Engineer: A histidine in the company of several methionines marks this site on our target, a copper-binding protein. The binder is a helical minibinder of 80 residues.

Target sequence: MNLKIATALVLSLSTAGIARAEITVSEAYARAAMPSAPTGAIYMVLHNDGPEDDRLLAAESEIAAKTMLHGSSESAGGVMKMTGHAQGVVIPAGGSHAFAQGGDHVMLMGLTRSLEQGATVSLVLTFEQAGEMRLEVPVDLER

Starting binder: MPYTEEEAERRIRELRRRLERIRRRYPDAEELELFYYSFEYGDDELARRFARALRERYRSNEDIRDLVDEFEELRRRLRR

Predicted complex (target, then binder):
Amino acid sequence: MNLKIATALVLSLSTAGIARAEITVSEAYARAAMPSAPTGAIYMVLHNDGPEDDRLLAAESEIAAKTMLHGSSESAGGVMKMTGHAQGVVIPAGGSHAFAQGGDHVMLMGLTRSLEQGATVSLVLTFEQAGEMRLEVPVDLER
Amino acid sequence: MPYTEEEAERRIRELRRRLERIRRRYPDAEELELFYYSFEYGDDELARRFARALRERYRSNEDIRDLVDEFEELRRRLRR
Repeated sequence: MNLKIATALVLSLSTAGIARAEITVSEAYARAAMPSAPTGAIYMVLHNDGPEDDRLLAAESEIAAKTMLHGSSESAGGVMKMTGHAQGVVIPAGGSHAFAQGGDHVMLMGLTRSLEQGATVSLVLTFEQAGEMRLEVPVDLER
Repeated sequence: MPYTEEEAERRIRELRRRLERIRRRYPDAEELELFYYSFEYGDDELARRFARALRERYRSNEDIRDLVDEFEELRRRLRR
């Protein structure tokens, strides 16, 4: 058997394809108690189809004076609190993380425009691995 | 019977001013601010959880109880 098999060396180039975090977003919507409320929230589901964990570090919107990643928790003794995610929110590799009513959310404070049903809110998400992602989030006051 | 947006805004401002007065009198009731924000988002699940927690921790505080009850009534009317 001749071993033109020099091709075996090409195999060394077989390469780990570059693994990349890849985030997609579903079920995104913004709401407030009514269109003119000065504070609102964005809810969404973040999906990480990549091979490594990613982390949502920040969220920003031009219609809010301040945005924060918030969650709720109950401590011993029944004290409810709303806590910031100063270290960000992990989106596990191959998994997802929900920002859902009653739980994690993006808080929009000091809204400069009304959240009218059917309008959109610009949102920029910053991930540790995936970088920046820009979304247009529909307002849905009926969810 | 639903509120008009103008009626709701007026009612919210009234309740917010009462919340501010109560918070000055009871500065340790930080949960009341968090309840207000959850109401302002229109996050019914979160608002209900805070309302329950406030009622349990401050059950003998008529000022806080009454304020929470009025916000919960407003929330229900905004939703139907």

Analyst: The starting design has no reliably placed binding mode. Every structure and outcome here comes from computation rather than measurement.

Engineer: What does L74F do, in the binder's fourth helix?

Analyst: It outperforms the start in silico and becomes the running best. The binder now has a defined placement, though F74 only grazes target M34, too little to explain the gain.

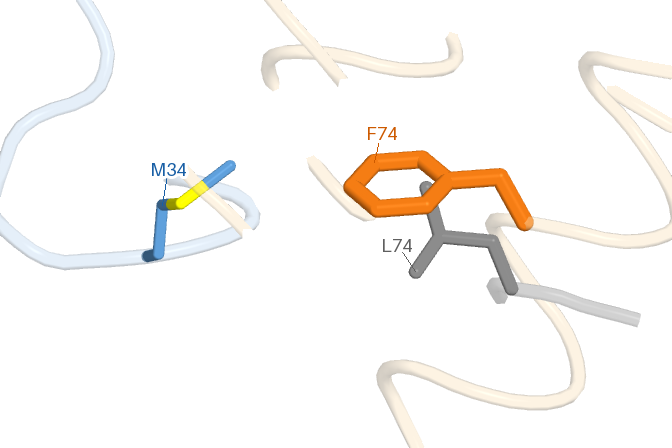
L74F beside target M34, with the old side chain gray, the new one orange and target residues blue. Here and below, any dashes link polar atoms that lie close in one sampled model; the text counts only contacts that most of the models share.

Engineer: And E40G, in the second helix?

Analyst: That variant underperforms badly, so E40 stays. The glutamate lies against target P38 and T39, hydrogen-bonds to T39 and pairs backbone to backbone with A33. With glycine, the binder's placement becomes uncertain, probably because the side-chain contacts vanish and the helix loosens.

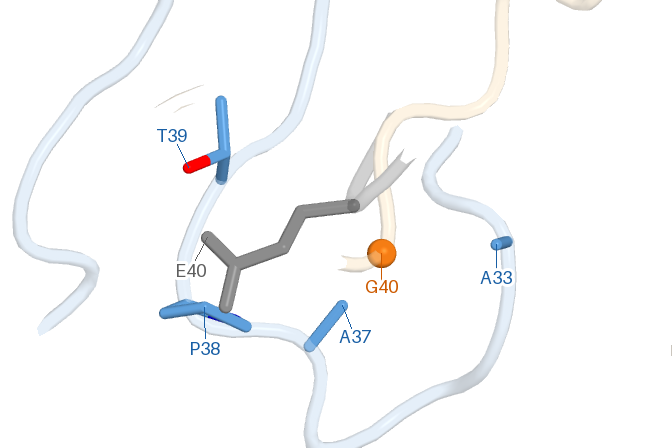
E40G with target A33, A37, P38 and T39.

Engineer: What about Y37L, in the same helix?

Analyst: It outperforms the running best by a wide margin and is kept. Tyrosine rests on target M107, while leucine also reaches T39 and M82. A smaller, nonpolar side chain may fit these methionines better. Contacts also shift elsewhere: binder D44 gains a backbone hydrogen bond to target Q101, for instance, while binder Y41 loses one to target R31.

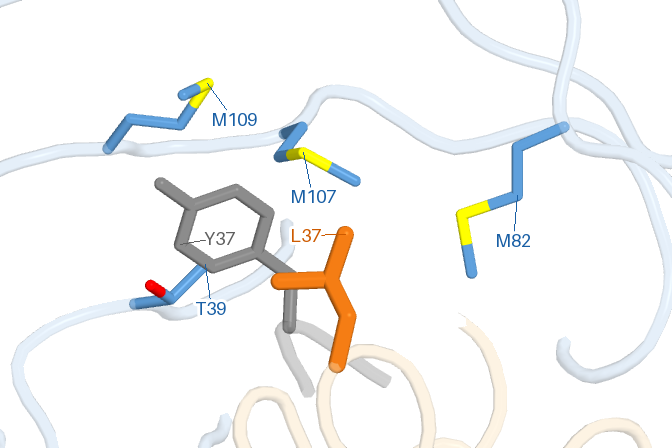
Y37L with target T39, M82, M107 and M109.

Engineer: How does D43N fare, in the loop after that helix?

Analyst: It underperforms heavily and is dropped. Like aspartate, asparagine touches target Q101 and hydrogen-bonds to Y43 and the G102 backbone. The contacts don't explain the loss, though the missing negative charge might.

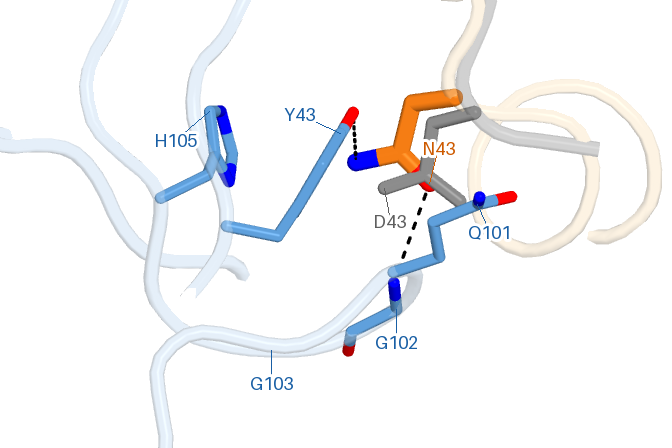
D43N with target Y43, Q101, G102 and H105.

Engineer: And Y41M, at the end of the second helix?

Analyst: This one outperforms in silico and carries forward. Tyrosine covers target T39, G40, A41, M82, H105 and M107, with a hydrogen bond to H105, the site's histidine. Methionine keeps only the packing against T39, G40, A41 and H105. Its flexibility may let the binder settle better, as binder F50 and A53 now meet target K81 and M80, respectively.

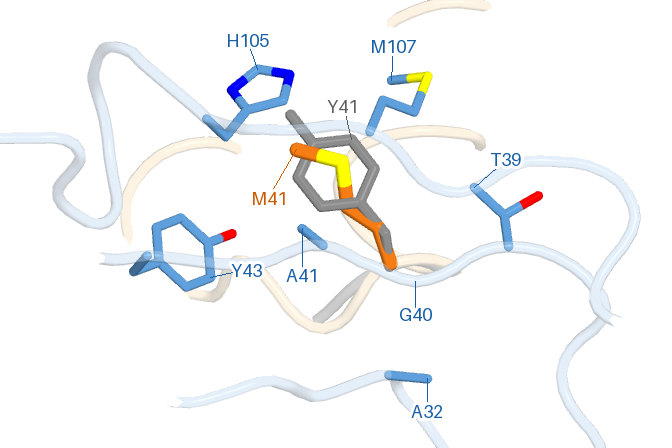
Y41M with target T39, G40, A41, H105 and M107.

Engineer: What happens with I12K, in the first helix?

Analyst: It comes out about level, so I12 stays. Either residue leans on target M34, and lysine's hydrocarbon stem can plausibly stand in for isoleucine.

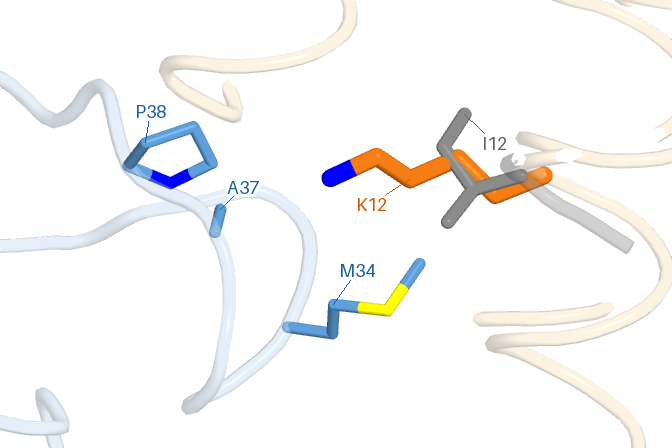
I12K with target M34, A37 and P38.

Engineer: How about F39L, in the second helix?

Analyst: Little changes in silico, and F39 is retained. Phenylalanine sits against target A33, which leucine merely brushes, so close packing there seems dispensable.

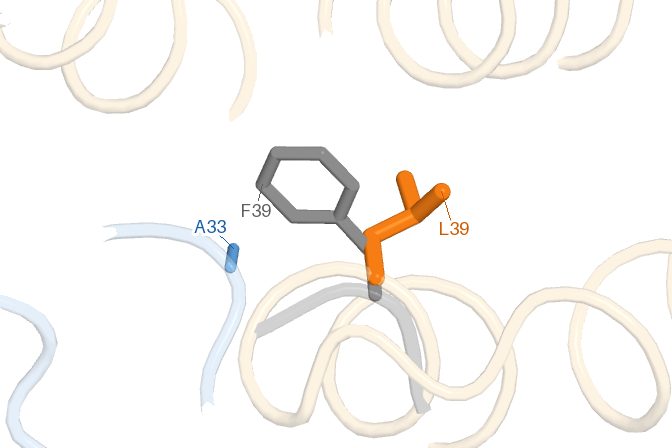
F39L beside target A33.

Engineer: And L78V, near the end of the fourth helix?

Analyst: The variant underperforms and is set aside. Both side chains only skim target A33 and M34. The cost may be indirect: binder A53 leaves target M80, and binder R79 loses its hydrogen bond to the target's E142 backbone, although binder D44 gains a salt bridge to target R31.

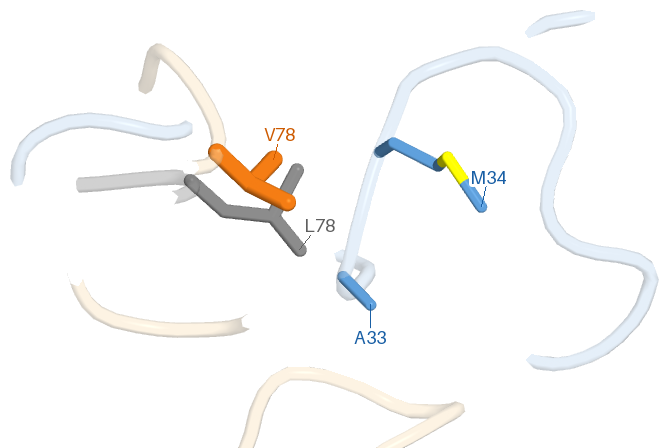
L78V with target A33 and M34.

Engineer: What does G42E do, in the loop after the second helix?

Analyst: It underperforms severely, so G42 remains. Glycine's backbone hydrogen-bonds to target R31, whereas glutamate leaves no dependable binding mode. The turn probably needs glycine's small size or its unusual backbone angles.

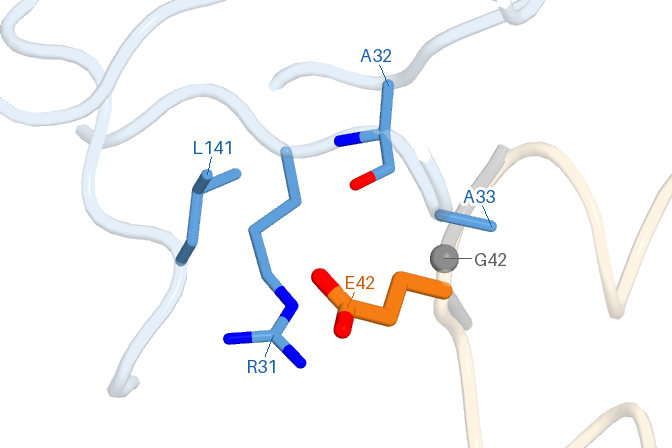
G42E with target R31, A32, A33 and L141.

Engineer: What about L34D, in the binder's second helix?

Analyst: It outperforms the running best and takes its place. Leucine simply touches target M82. Aspartate keeps that contact and adds a hydrogen bond to the M82 backbone, a likely source of the gain. Even a nonpolar target residue offers polar backbone atoms.

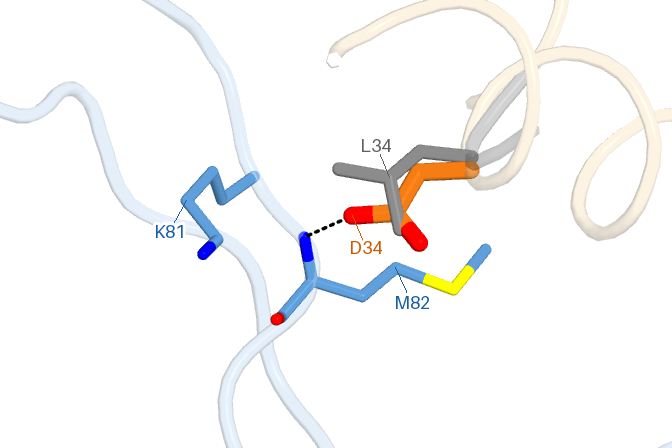
L34D with target K81 and M82.

Engineer: And D43L, in the loop?

Analyst: That mutation underperforms by a large margin and is discarded. Leucine lies against target R31, A41, Y43 and H105, but cannot make aspartate's hydrogen bonds to Y43 and the G102 backbone. Binder D44, R49 and R79 lose hydrogen bonds to the target too. Together with D43N, this suggests that the carboxylate itself matters.

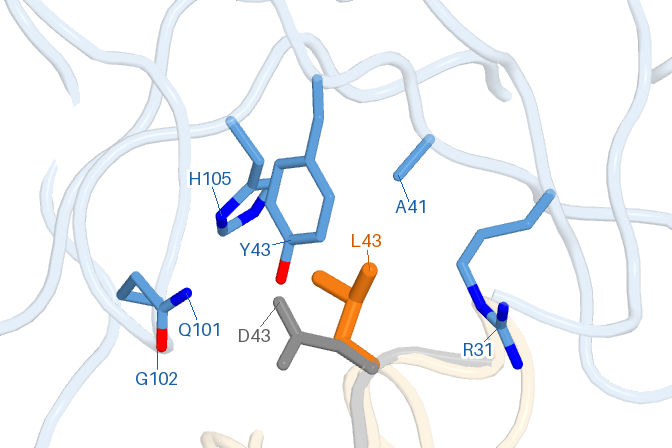
D43L with target R31, A41, Y43, Q101, G102 and H105.

Engineer: How does E9D do, in the first helix?

Analyst: It roughly ties, and E9 stays. The shorter acid gives up packing against target S36 but still hydrogen-bonds to it.

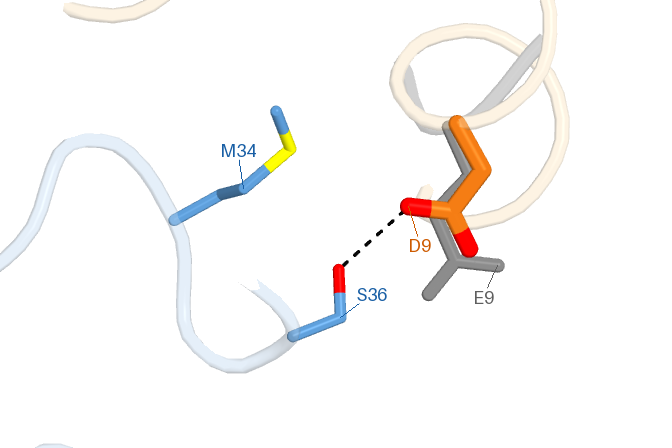
E9D with target M34 and S36.

Engineer: What about M41D?

Analyst: Aspartate underperforms methionine in silico and isn't kept. In the running best, M41 spans target T39, G40, A41, M82 and H105. Aspartate retains only A41, and a new backbone hydrogen bond with target A32 apparently cannot make up for the lost packing.

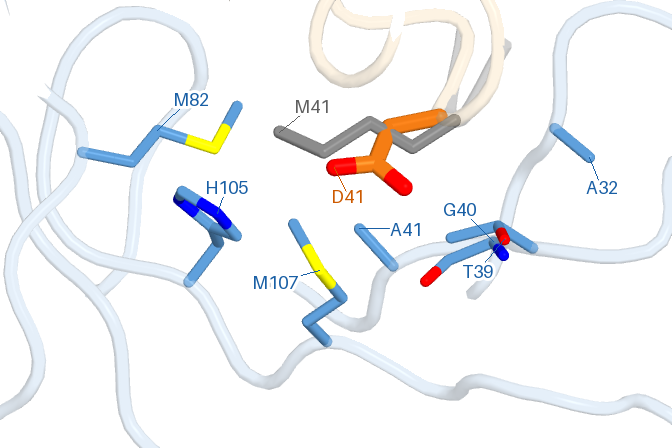
M41D with target A32, T39, G40, A41, M82 and H105.

Engineer: And M41Y, which restores the original residue?

Analyst: It underperforms, in agreement with the earlier comparison, so M41 holds. Tyrosine adds contact with target M107 and a hydrogen bond to H105, but binder D44 and R49 lose their hydrogen bonds to target Q101 and S72, respectively. The rigid ring may nudge the third helix out of position.

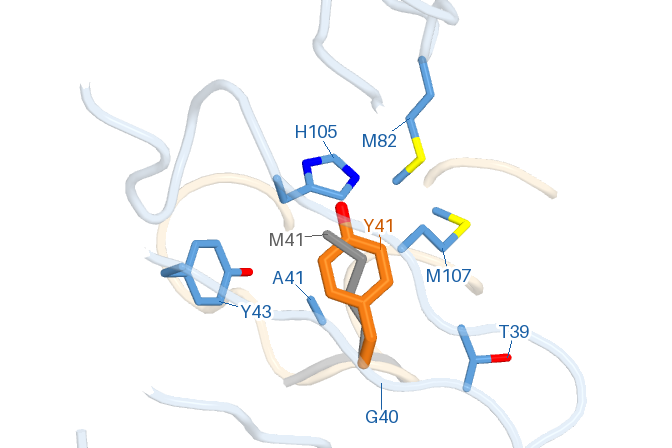
M41Y with target T39, G40, A41, M82, H105 and M107.

Engineer: What does M41R do?

Analyst: This variant underperforms sharply and is dropped. Arginine touches the same residues as methionine and also hydrogen-bonds to target H105, so contacts alone don't account for it. Confining a positive charge in this largely nonpolar patch is probably costly.

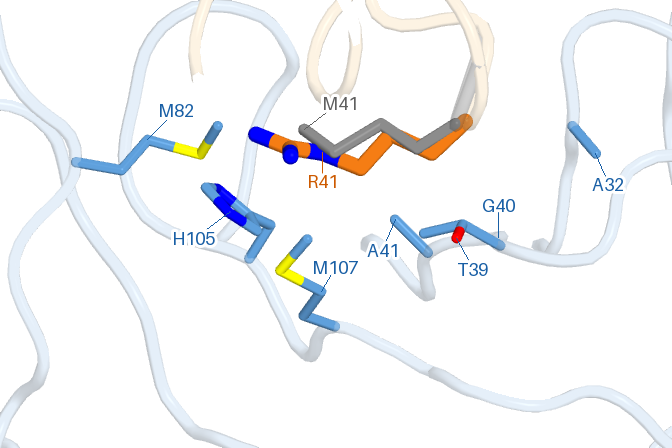
M41R with target T39, G40, A41, M82 and H105.

Engineer: And E9Y, in the first helix?

Analyst: The result is about even, leaving E9 in place. Tyrosine trades the contacts with target S36 for packing against target M34, which binder F74 no longer reaches. The hydrogen bond to S36 thus appears optional.

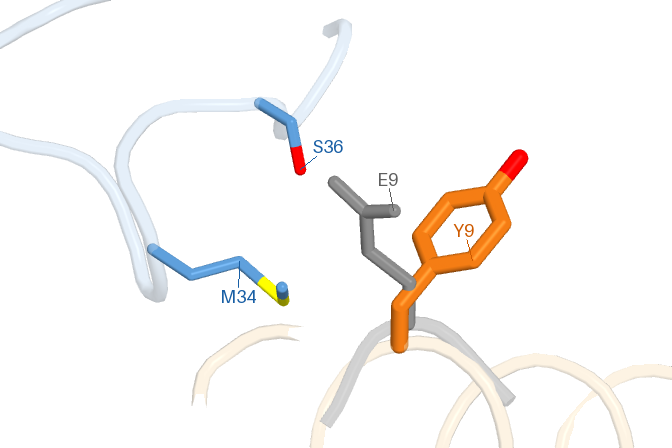
E9Y with target M34 and S36.

Engineer: Which design is best overall?

Analyst: The one carrying L34D/Y37L/Y41M/L74F. It far outperforms the start in silico, and its interface is predicted with confidence.

Final binder: MPYTEEEAERRIRELRRRLERIRRRYPDAEELEDFYLSFEMGDDELARRFARALRERYRSNEDIRDLVDEFEEFRRRLRR

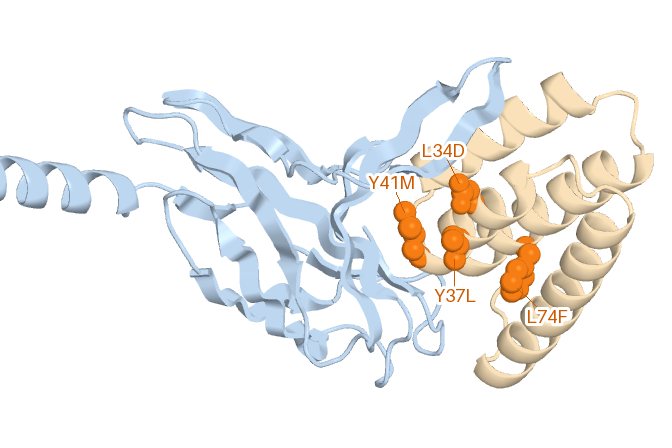
The final complex, with the target pale blue, the binder pale orange and the L34D/Y37L/Y41M/L74F side chains as orange spheres.

Engineer: So what does this target want from a binder?

Analyst: The predictions favor an interface carried by the binder's second helix and the loop after it. They prefer medium-sized nonpolar side chains at positions 37 and 41: leucine against target M82, and methionine across target T39, G40, A41 and H105.

Around that core they favor specific hydrogen bonds: binder D34 to the target's M82 backbone, binder E40 to target A33 and T39, the binder's G42 backbone to target R31, and binder D43 to target Y43 and G102. Near target M34, phenylalanine is preferred at binder position 74 and leucine at 78, while positions 9, 12 and 39 tolerate the substitutions tried.

They argue against tyrosine at binder positions 37 and 41, either charge at 41, glycine at 40, glutamate at 42 and losing the carboxylate at 43. Extra contacts alone do not ensure better predicted binding.